# A minibinder at the helical face of a DinB family protein

The target was a DinB family protein from a Chloroflexota bacterium. Its binding site spanned several helices and neighboring loops, with hydrophobic patches toward both ends of the chain and polar and charged residues between them.

Target sequence: MITDLEEFIKYFHGQRRRTQWVVDAVPQEKADWRPWPGEPSPAEIICRLAAGHLMYATVVAHDYWFVEDYEEATATWEHALNYFHAKTEEALDLLRPLPNSVLKEKRRKLDGNPPAAAWRFLMAMLDHEISSRSLLSTYLMLLNVRQPRMSSLTIEAVRAALKEDRTASQ

The binder was a 67-residue, three-helix minibinder with the starting sequence: MTEEELVDKIDELLSELFHSGEYSLDDFRAVYEYLNMLVRKHPDNSDFKFQRKIAKVYVEMKEEELQ

Folding the sequences together gives this model.
């Protein structure tokens, strides 16, 4: 359960930094490129991402659903980048003044299911960031764009460290 | 490696757990237990404490998925 908005926003900024590295690698001339008809372009992905952040933050702050139409923002890579930054910052600005007690409050779902605690929509906001970054990273692979890769911690390394810790405790 | 470097690596691993369908519930639990160890060894590190909360949520979501 997420209980602290300031800690969430700090963690979200870390995830946003990773997304920014992928966005920075997108060639401007590929802003409208699509792998197949009907798939989103890179410009549409980053605009949809920021509109989703605003949508989830609005549910948390105001208990209602609003999806901004971002079509005009996708007209150029420059417009899409401006929208990507501005709308996510607007979403974070909705969250920053909220008391932590809001996180336990119930929020209505679009599908008519029982209401959920507001912190679950922060998890949806985070999921949207990660999923959109992963899709955009896949696009860069298809375009043969080299990305910096951060060395990751593997599950094998995690299990090894736990085994060592158990042994040291004996 | 520095604590800051480890925080970054754990953030990436948590992203992989969440995105990839290739990880088992036991893998999710291992990452949670790893963060328990890190919080015990580095009790002043608020990033590890928050990452542990995220890992706990991911374990719970994976448990719900398998029900």
């Amino acid at each position: 359960m997420i209980t602290d908005l300031e800690e969430f926003i700090k963690y979200f900024h870390g995830q946003r930094r990773r997304t920014q590295w992928v966005v920075d690698a997108v060639p401007q001339e590929k802003a409208d490129w699509r792998p197949w008809p009907g798939e989103p372009s890179p410009a549409e992905i980053i605009c949809r991402l920021a509109a989703g952040h605003l949508m989830y933050a609005t549910v948390v702050a105001h208990d209602y659903w609003f999806v901004e139409d971002y079509e005009e923002a996708t007209a150029t890579w420059e417009h899409a980048l401006n929208y990507f930054h501005a709308k996510t910052e607007e979403a974070l600005d909705l969250l920053r003044p909220l008391p932590n007690s809001v996180l336990k409050e119930k929020r209505r779902k679009l599908d008519g299911n029982p209401p959920a605690a507001a912190w679950r929509f922060l998890m949806a906001m985070l999921d949207h960031e990660i999923s959109s970054r992963s899709l955009l990273s896949t696009y860069l692979m298809l375009l043969n764009v080299r990305q910096p890769r951060m060395s990751s911690l593997t599950i094998e390394a995690v299990r090894a460290a736990l085994k060592e810790d158990r042994t040291a405790s004996q | 490696m520095t604590e800051e470097e480890l925080v970054d690596k754990i953030d990436e691993l948590l992203s992989e757990l969440f995105h990839s369908g290739e990880y088992s519930l036991d893998d999710f639990r291992a990452v949670y237990e790893y963060l328990n160890m890190l919080v015990r060894k580095h009790p002043d590190n608020s990033d590890f404490k928050f990452q542990r909360k995220i890992a706990k949520v991911y374990v719970e979501m994976k448990e719900e998925e398998l029900q």

Nothing here was measured experimentally; all structures and effects on binding were computed.

In the starting model, binder helix 1 lay against the target's polar center, around Q15, R18, D127 and R133. Helix 2 followed the target's C-terminal helix from I155 to D165, and helix 3 covered an N-terminal patch formed by target I2, F8 and Y11, together with nearby W119 and M123. Each round mutated the current lead, initially the starting design, and was compared with it. Only favorable rounds were carried forward.

## The hydrophobic patches and the polar center

In round 1, Y34F was computed to be about neutral. The binder's tyrosine had rested on target V158 and A161, and phenylalanine kept both while reaching L153. Elsewhere, binder V57 picked up target M1, while F50 and I54 lost target I2 and M123, respectively. The tyrosine hydroxyl seemed dispensable among these nonpolar neighbors.

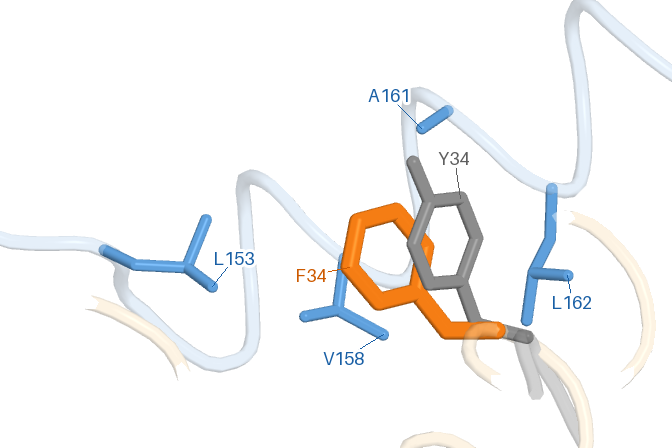
Y34F beside target L153, V158, A161 and L162, with the old side chain gray, the new one orange and target residues blue. Here and below, any dashes link polar atoms that lie close in one sampled model; some don't hold up in repeat predictions, and the text doesn't count them.

Round 2 tried Y34M/V57W, with little computed effect. Methionine retained target V158 and exchanged A161 for L153 and L162. Tryptophan left the valine's partners, target W119 and M123, for M1, I2, E7 and F8, while binder F50 lost target I2 and F8. The large indole may have taken over surface that the binder already covered.

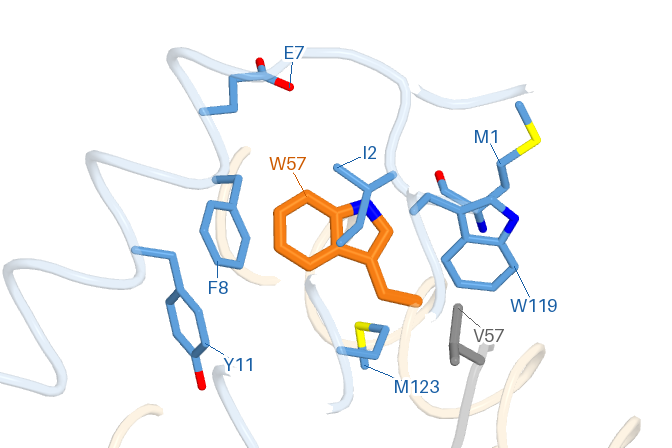
V57W among target M1, I2, E7, F8, W119 and M123.

For Y34V/F50M in round 3, the prediction was essentially unchanged. Valine held target V158 and traded A161 for L162, and methionine met the same target residues as F50 had: I2, E7, F8 and Y11. A long, flexible hydrophobic side chain could apparently stand in for the ring.

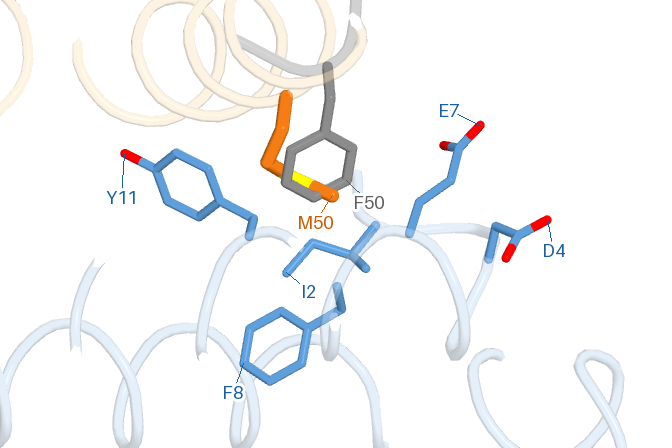
F50M against target I2, E7, F8 and Y11.

Round 4 combined L13I/Y34F and was computed to be neutral. Binder L13 had spanned target L153 and I155, whereas isoleucine reached only I155. F34 again added target L153, possibly making up for that loss.

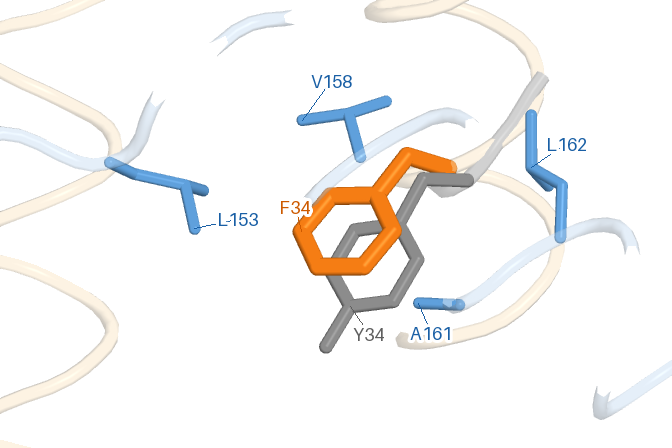
Y34F with target L153, V158, A161 and L162.

In round 5, D11S/Y34F was computed to be favorable and became the current lead. Binder D11 had simply leaned on target Y11, but serine hydrogen-bonded to target Q15 and R133. Binder H19 also gained a hydrogen bond to target D127, and F34 kept the tyrosine's partners. Since Y34F alone had been neutral, D11S was the likelier source of the gain. A small hydroxyl can satisfy polar neighbors without the cost of stripping water from a carboxylate.

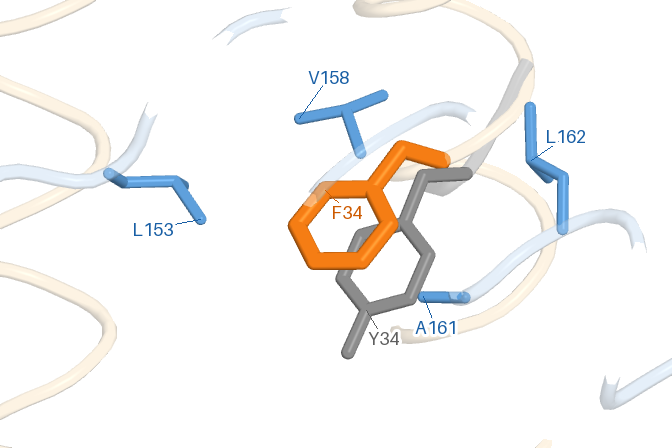
Y34F near target L153, V158, A161 and L162.

Round 6 introduced E12A/K41M, which made no appreciable computed difference. By then, binder E12 only grazed target R133, while K41 formed a salt bridge with target D165. Neither replacement kept a stable contact. The bridge may have been expendable because binder R40 could pair with the same aspartate.

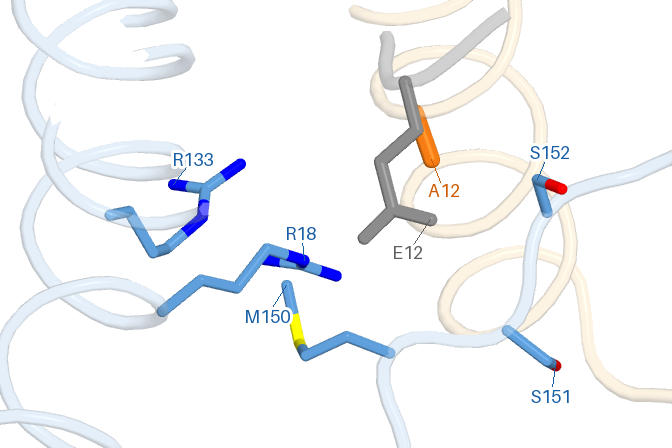
E12A near target R18, R133, M150, S151 and S152.

## Around target R18 and the L153 loop

The mutations of round 7, D8M/V57I, were computed to be favorable, and both joined the current lead. Binder D8 had been lying against target R18 without its original salt bridge, and methionine took over that packing. Isoleucine kept the valine's contacts with target W119 and M123 and added M1. Methionine may have suited the arginine's aliphatic stem, and isoleucine offered more nonpolar surface, but their contributions could not be separated.

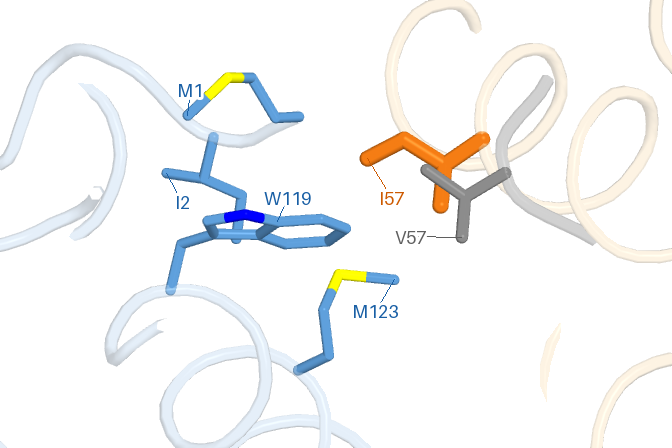
V57I among target M1, I2, W119 and M123.

Round 8, M8D/S11D, was computed to be strongly unfavorable. In place of methionine's packing, D8 formed salt bridges with target R17 and R18. D11 also paired with target R18, giving up the serine's contact with I130 and hydrogen bond to R133. Meanwhile, binder E4 and V7 lost target R18, and K9 lost target M150. The restored salt bridges probably did not repay the lost packing and the cost of crowding carboxylates around one arginine.

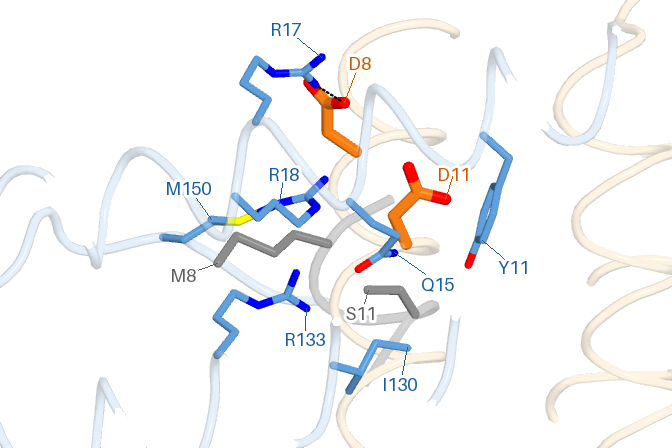
M8D/S11D with target Q15, R17, R18, I130 and R133.

With L13R/H19Y in round 9, the computed effect was unfavorable. Arginine stayed on target I155 but replaced the leucine's packing against L153 with a hydrogen bond to its backbone. Tyrosine touched target D127 without the histidine's hydrogen bond. Binder E12 and E16 gained polar contacts, and E4 lost its bridge to target R18. Either a charge on a hydrophobic patch or the missing bond to D127 could have been responsible.

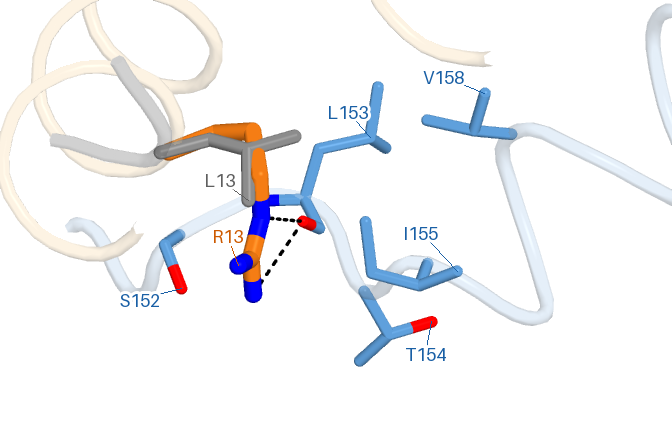
L13R beside target S152, L153, T154, I155 and V158.

Round 10 tested E4D/L6Y and came out about even in the computation. The shorter acid preserved the salt bridge to target R18. Binder L6 had only brushed target L153, and tyrosine found no lasting partner, suggesting that position 6 was peripheral.

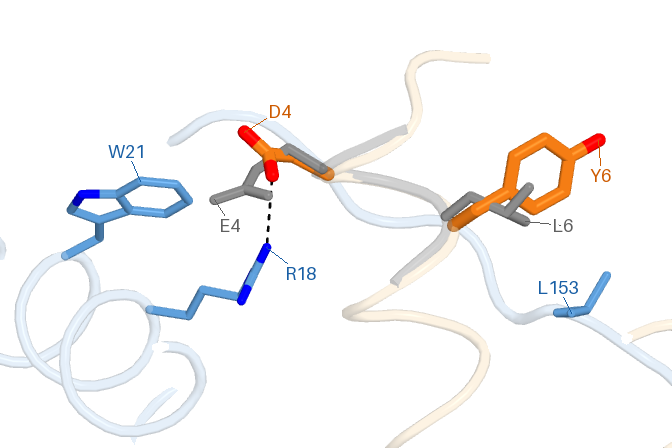
E4D/L6Y near target R18, W21 and L153.

In round 11, E4I/L13I was computed to be unfavorable by a wide margin. Binder position 4 lost its bridge to target R18 and gained nothing, while position 13 again kept target I155 but lost L153. The contacts did not readily explain so large a penalty, since L13I had been tolerated in round 4. Losing the acid may have mattered, but neither mutation was tested alone.

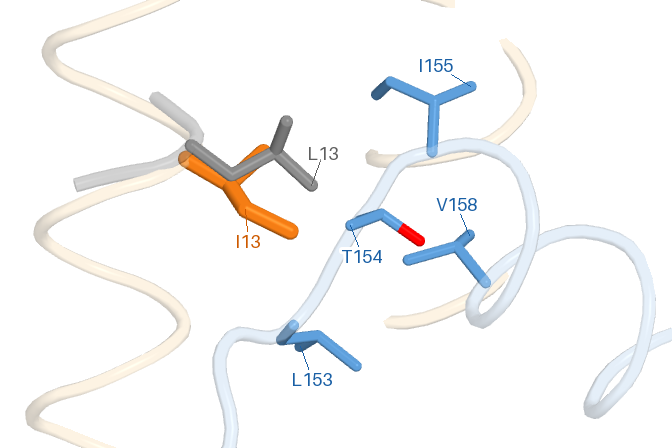
L13I against target L153, T154, I155 and V158.

## The N-terminal patch and its partners across the interface

Round 12 brought M37Y/F50V, computed to be unfavorable. Tyrosine lay against target D165 as methionine had, although binder K41 lost its bridge there. Valine retained only target Y11, letting go of I2, E7 and F8. Contacts also shifted along binder helix 1. Incomplete filling of the N-terminal patch was a plausible cause, though M37Y could have contributed.

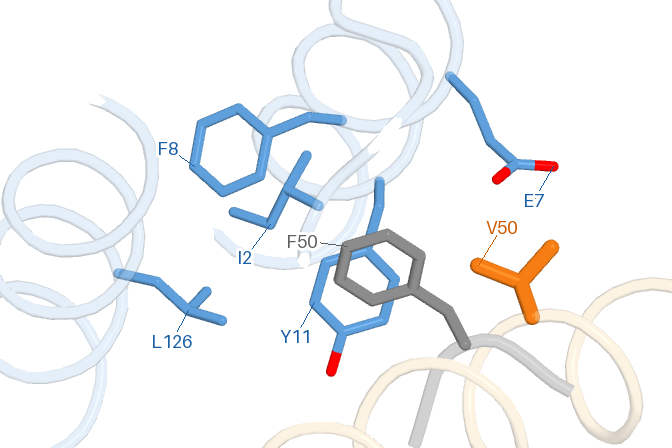
F50V with target I2, E7, F8, Y11 and L126.

K53V, the only mutation in round 13, was computed to be favorable and entered the current lead. The lysine had formed a salt bridge with target E7, whereas valine merely skimmed target M1 and I2. Binder E4 and V7 also lost target R18, so the contacts offered no direct explanation. Perhaps a compact, uncharged residue cost less beside this hydrophobic patch than a flexible lysine, since exposed salt bridges often contribute little.

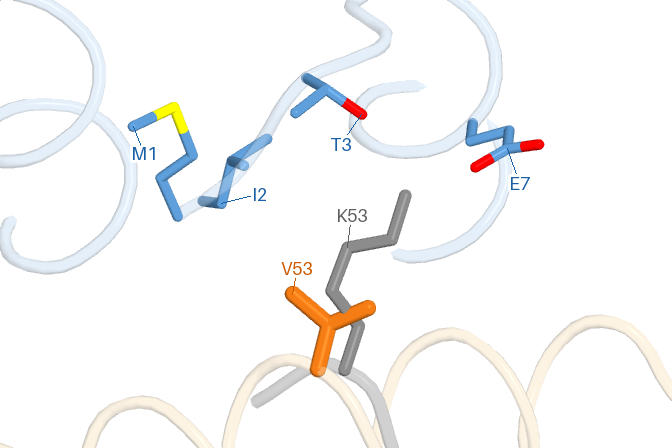
K53V near target M1, I2, T3 and E7.

For round 14, H19W/I57R, the computed result was markedly unfavorable. Tryptophan preserved the hydrogen bond to target D127 and added A124. Arginine kept target M1 and W119 but lost M123, and binder F18 and I54 slipped off target D127 and Y11, respectively. A charge in the hydrophobic patch, extra bulk at position 19, or both may have disturbed the fit.

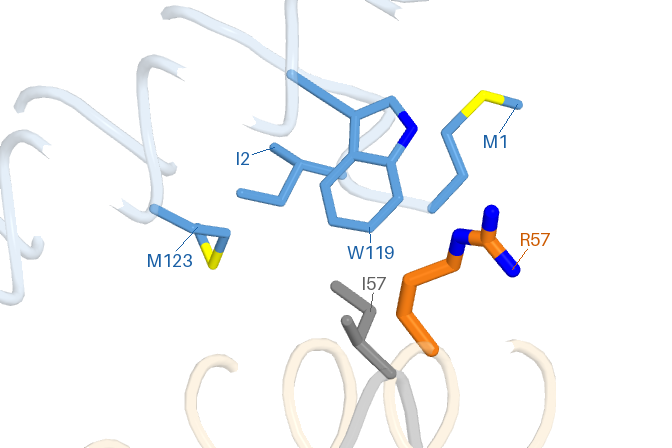
I57R among target M1, I2, W119 and M123.

Round 15 paired D27H/F50R and was computed to be strongly unfavorable. The binder adopted a different pose. D27 had touched target I155 and formed a salt bridge with R159, but histidine sat against target M141, Q147 and M150. Arginine held none of the phenylalanine's contacts in the N-terminal patch. With helices 2 and 3 altered together, the move could not be assigned to either mutation.

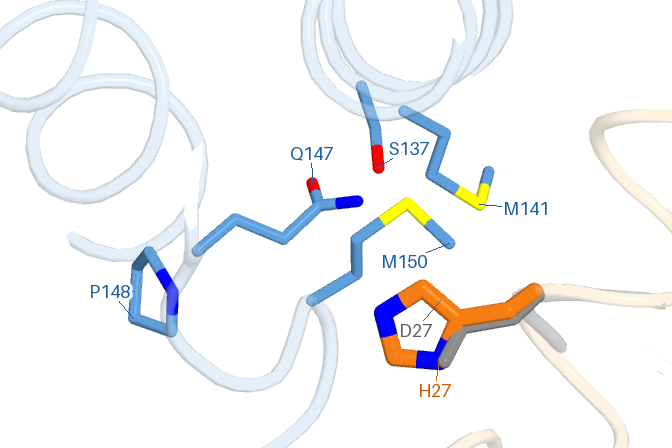
D27H near target M141, Q147 and M150, with the old binder laid onto the variant's pose.

## Target Q15, R159, D127 and Y11

In round 16, S11G was computed to be unfavorable. The binder's serine had hydrogen-bonded to target Q15, while glycine made only glancing contact with target Y11 and I130. This single mutation suggested that the hydroxyl was useful in itself, although glycine's poor helix propensity could also have counted. Serine seemed to fit between a side chain that offered nothing and an aspartate that brought a charge.

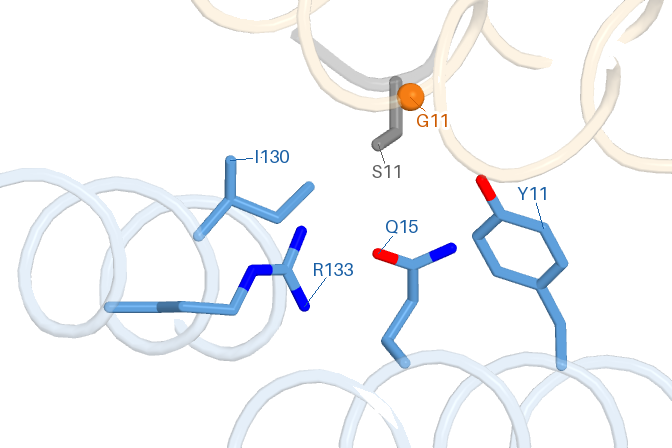
S11G beside target Y11, Q15, I130 and R133.

D27M/F50T followed in round 17, with a large unfavorable computed effect. The binder could no longer be placed reliably, so no new contacts could be read. The mutations removed the acid that had paired with target R159 and the ring that had covered target I2, F8 and Y11. As in round 15, at least one of these positions appeared to be an anchor.

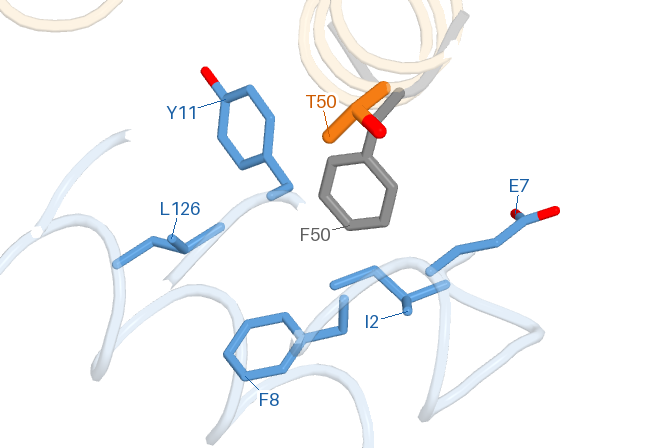
F50T with target I2, E7, F8 and Y11, the variant laid onto the earlier design's pose.

Round 18, F18L, was computed to be roughly neutral. The binder's ring had rested against target D127, which leucine scarcely reached. Contact between a phenyl ring and an aspartate had presumably been worth little.

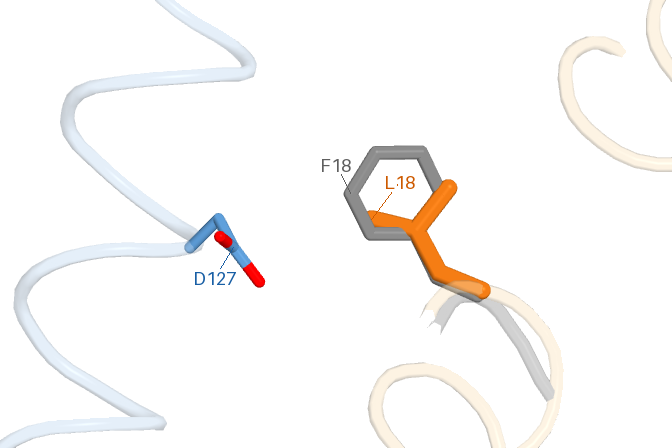
F18L beside target D127.

In round 19, I54V left the prediction about where it was. Isoleucine had contacted target Y11 and M123, and valine kept only M123. Binder F50 and Q51 also covered target Y11, which may have cushioned the loss.

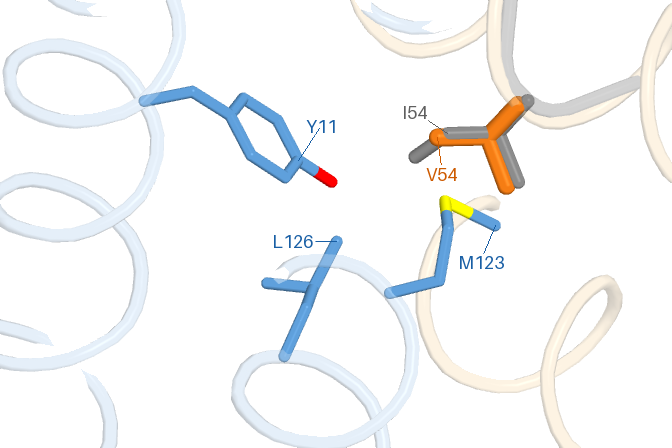
I54V with target Y11, M123 and L126.

## The interface as a whole

The best design was the lead from round 13, carrying D8M/D11S/Y34F/K53V/V57I. It was computed to be far more favorable than the start, with a confidently predicted interface.

Final sequence: MTEEELVMKISELLSELFHSGEYSLDDFRAVYEFLNMLVRKHPDNSDFKFQRVIAKIYVEMKEEELQ

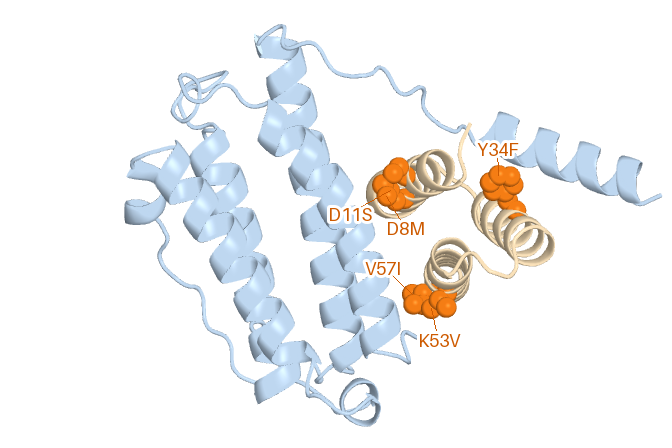
The whole final complex, with the target pale blue, the binder pale orange and side chains that differ from the start as orange spheres.

The predictions favored a hydrophobic face on binder helix 3. Position 50 appeared to need a large nonpolar residue, phenylalanine or methionine, over target I2, F8 and Y11. Isoleucine or valine served at 54, the best design had isoleucine at 57 against target M1, W119 and M123, and valine was preferred to lysine at 53.

On helix 1, they favored serine at 11 near target Q15 and R133, in designs with methionine at 8 against target R18, leucine at 13 across target L153 and I155, and histidine at 19 bonded to target D127. On helix 2, the best design kept aspartate at 27 opposite target R159, while position 34 accepted several hydrophobic side chains against target V158.

The predictions argued against aspartates at both 8 and 11, and against glycine at 11. From paired mutations only, they also cautioned against small or polar residues at 50, arginine at 13 or 57, larger aromatics at 19, and replacing the acids at 4 or 27 with uncharged residues. Covering the hydrophobic patches and making well-placed hydrogen bonds at the center were better guides to predicted binding than adding salt bridges.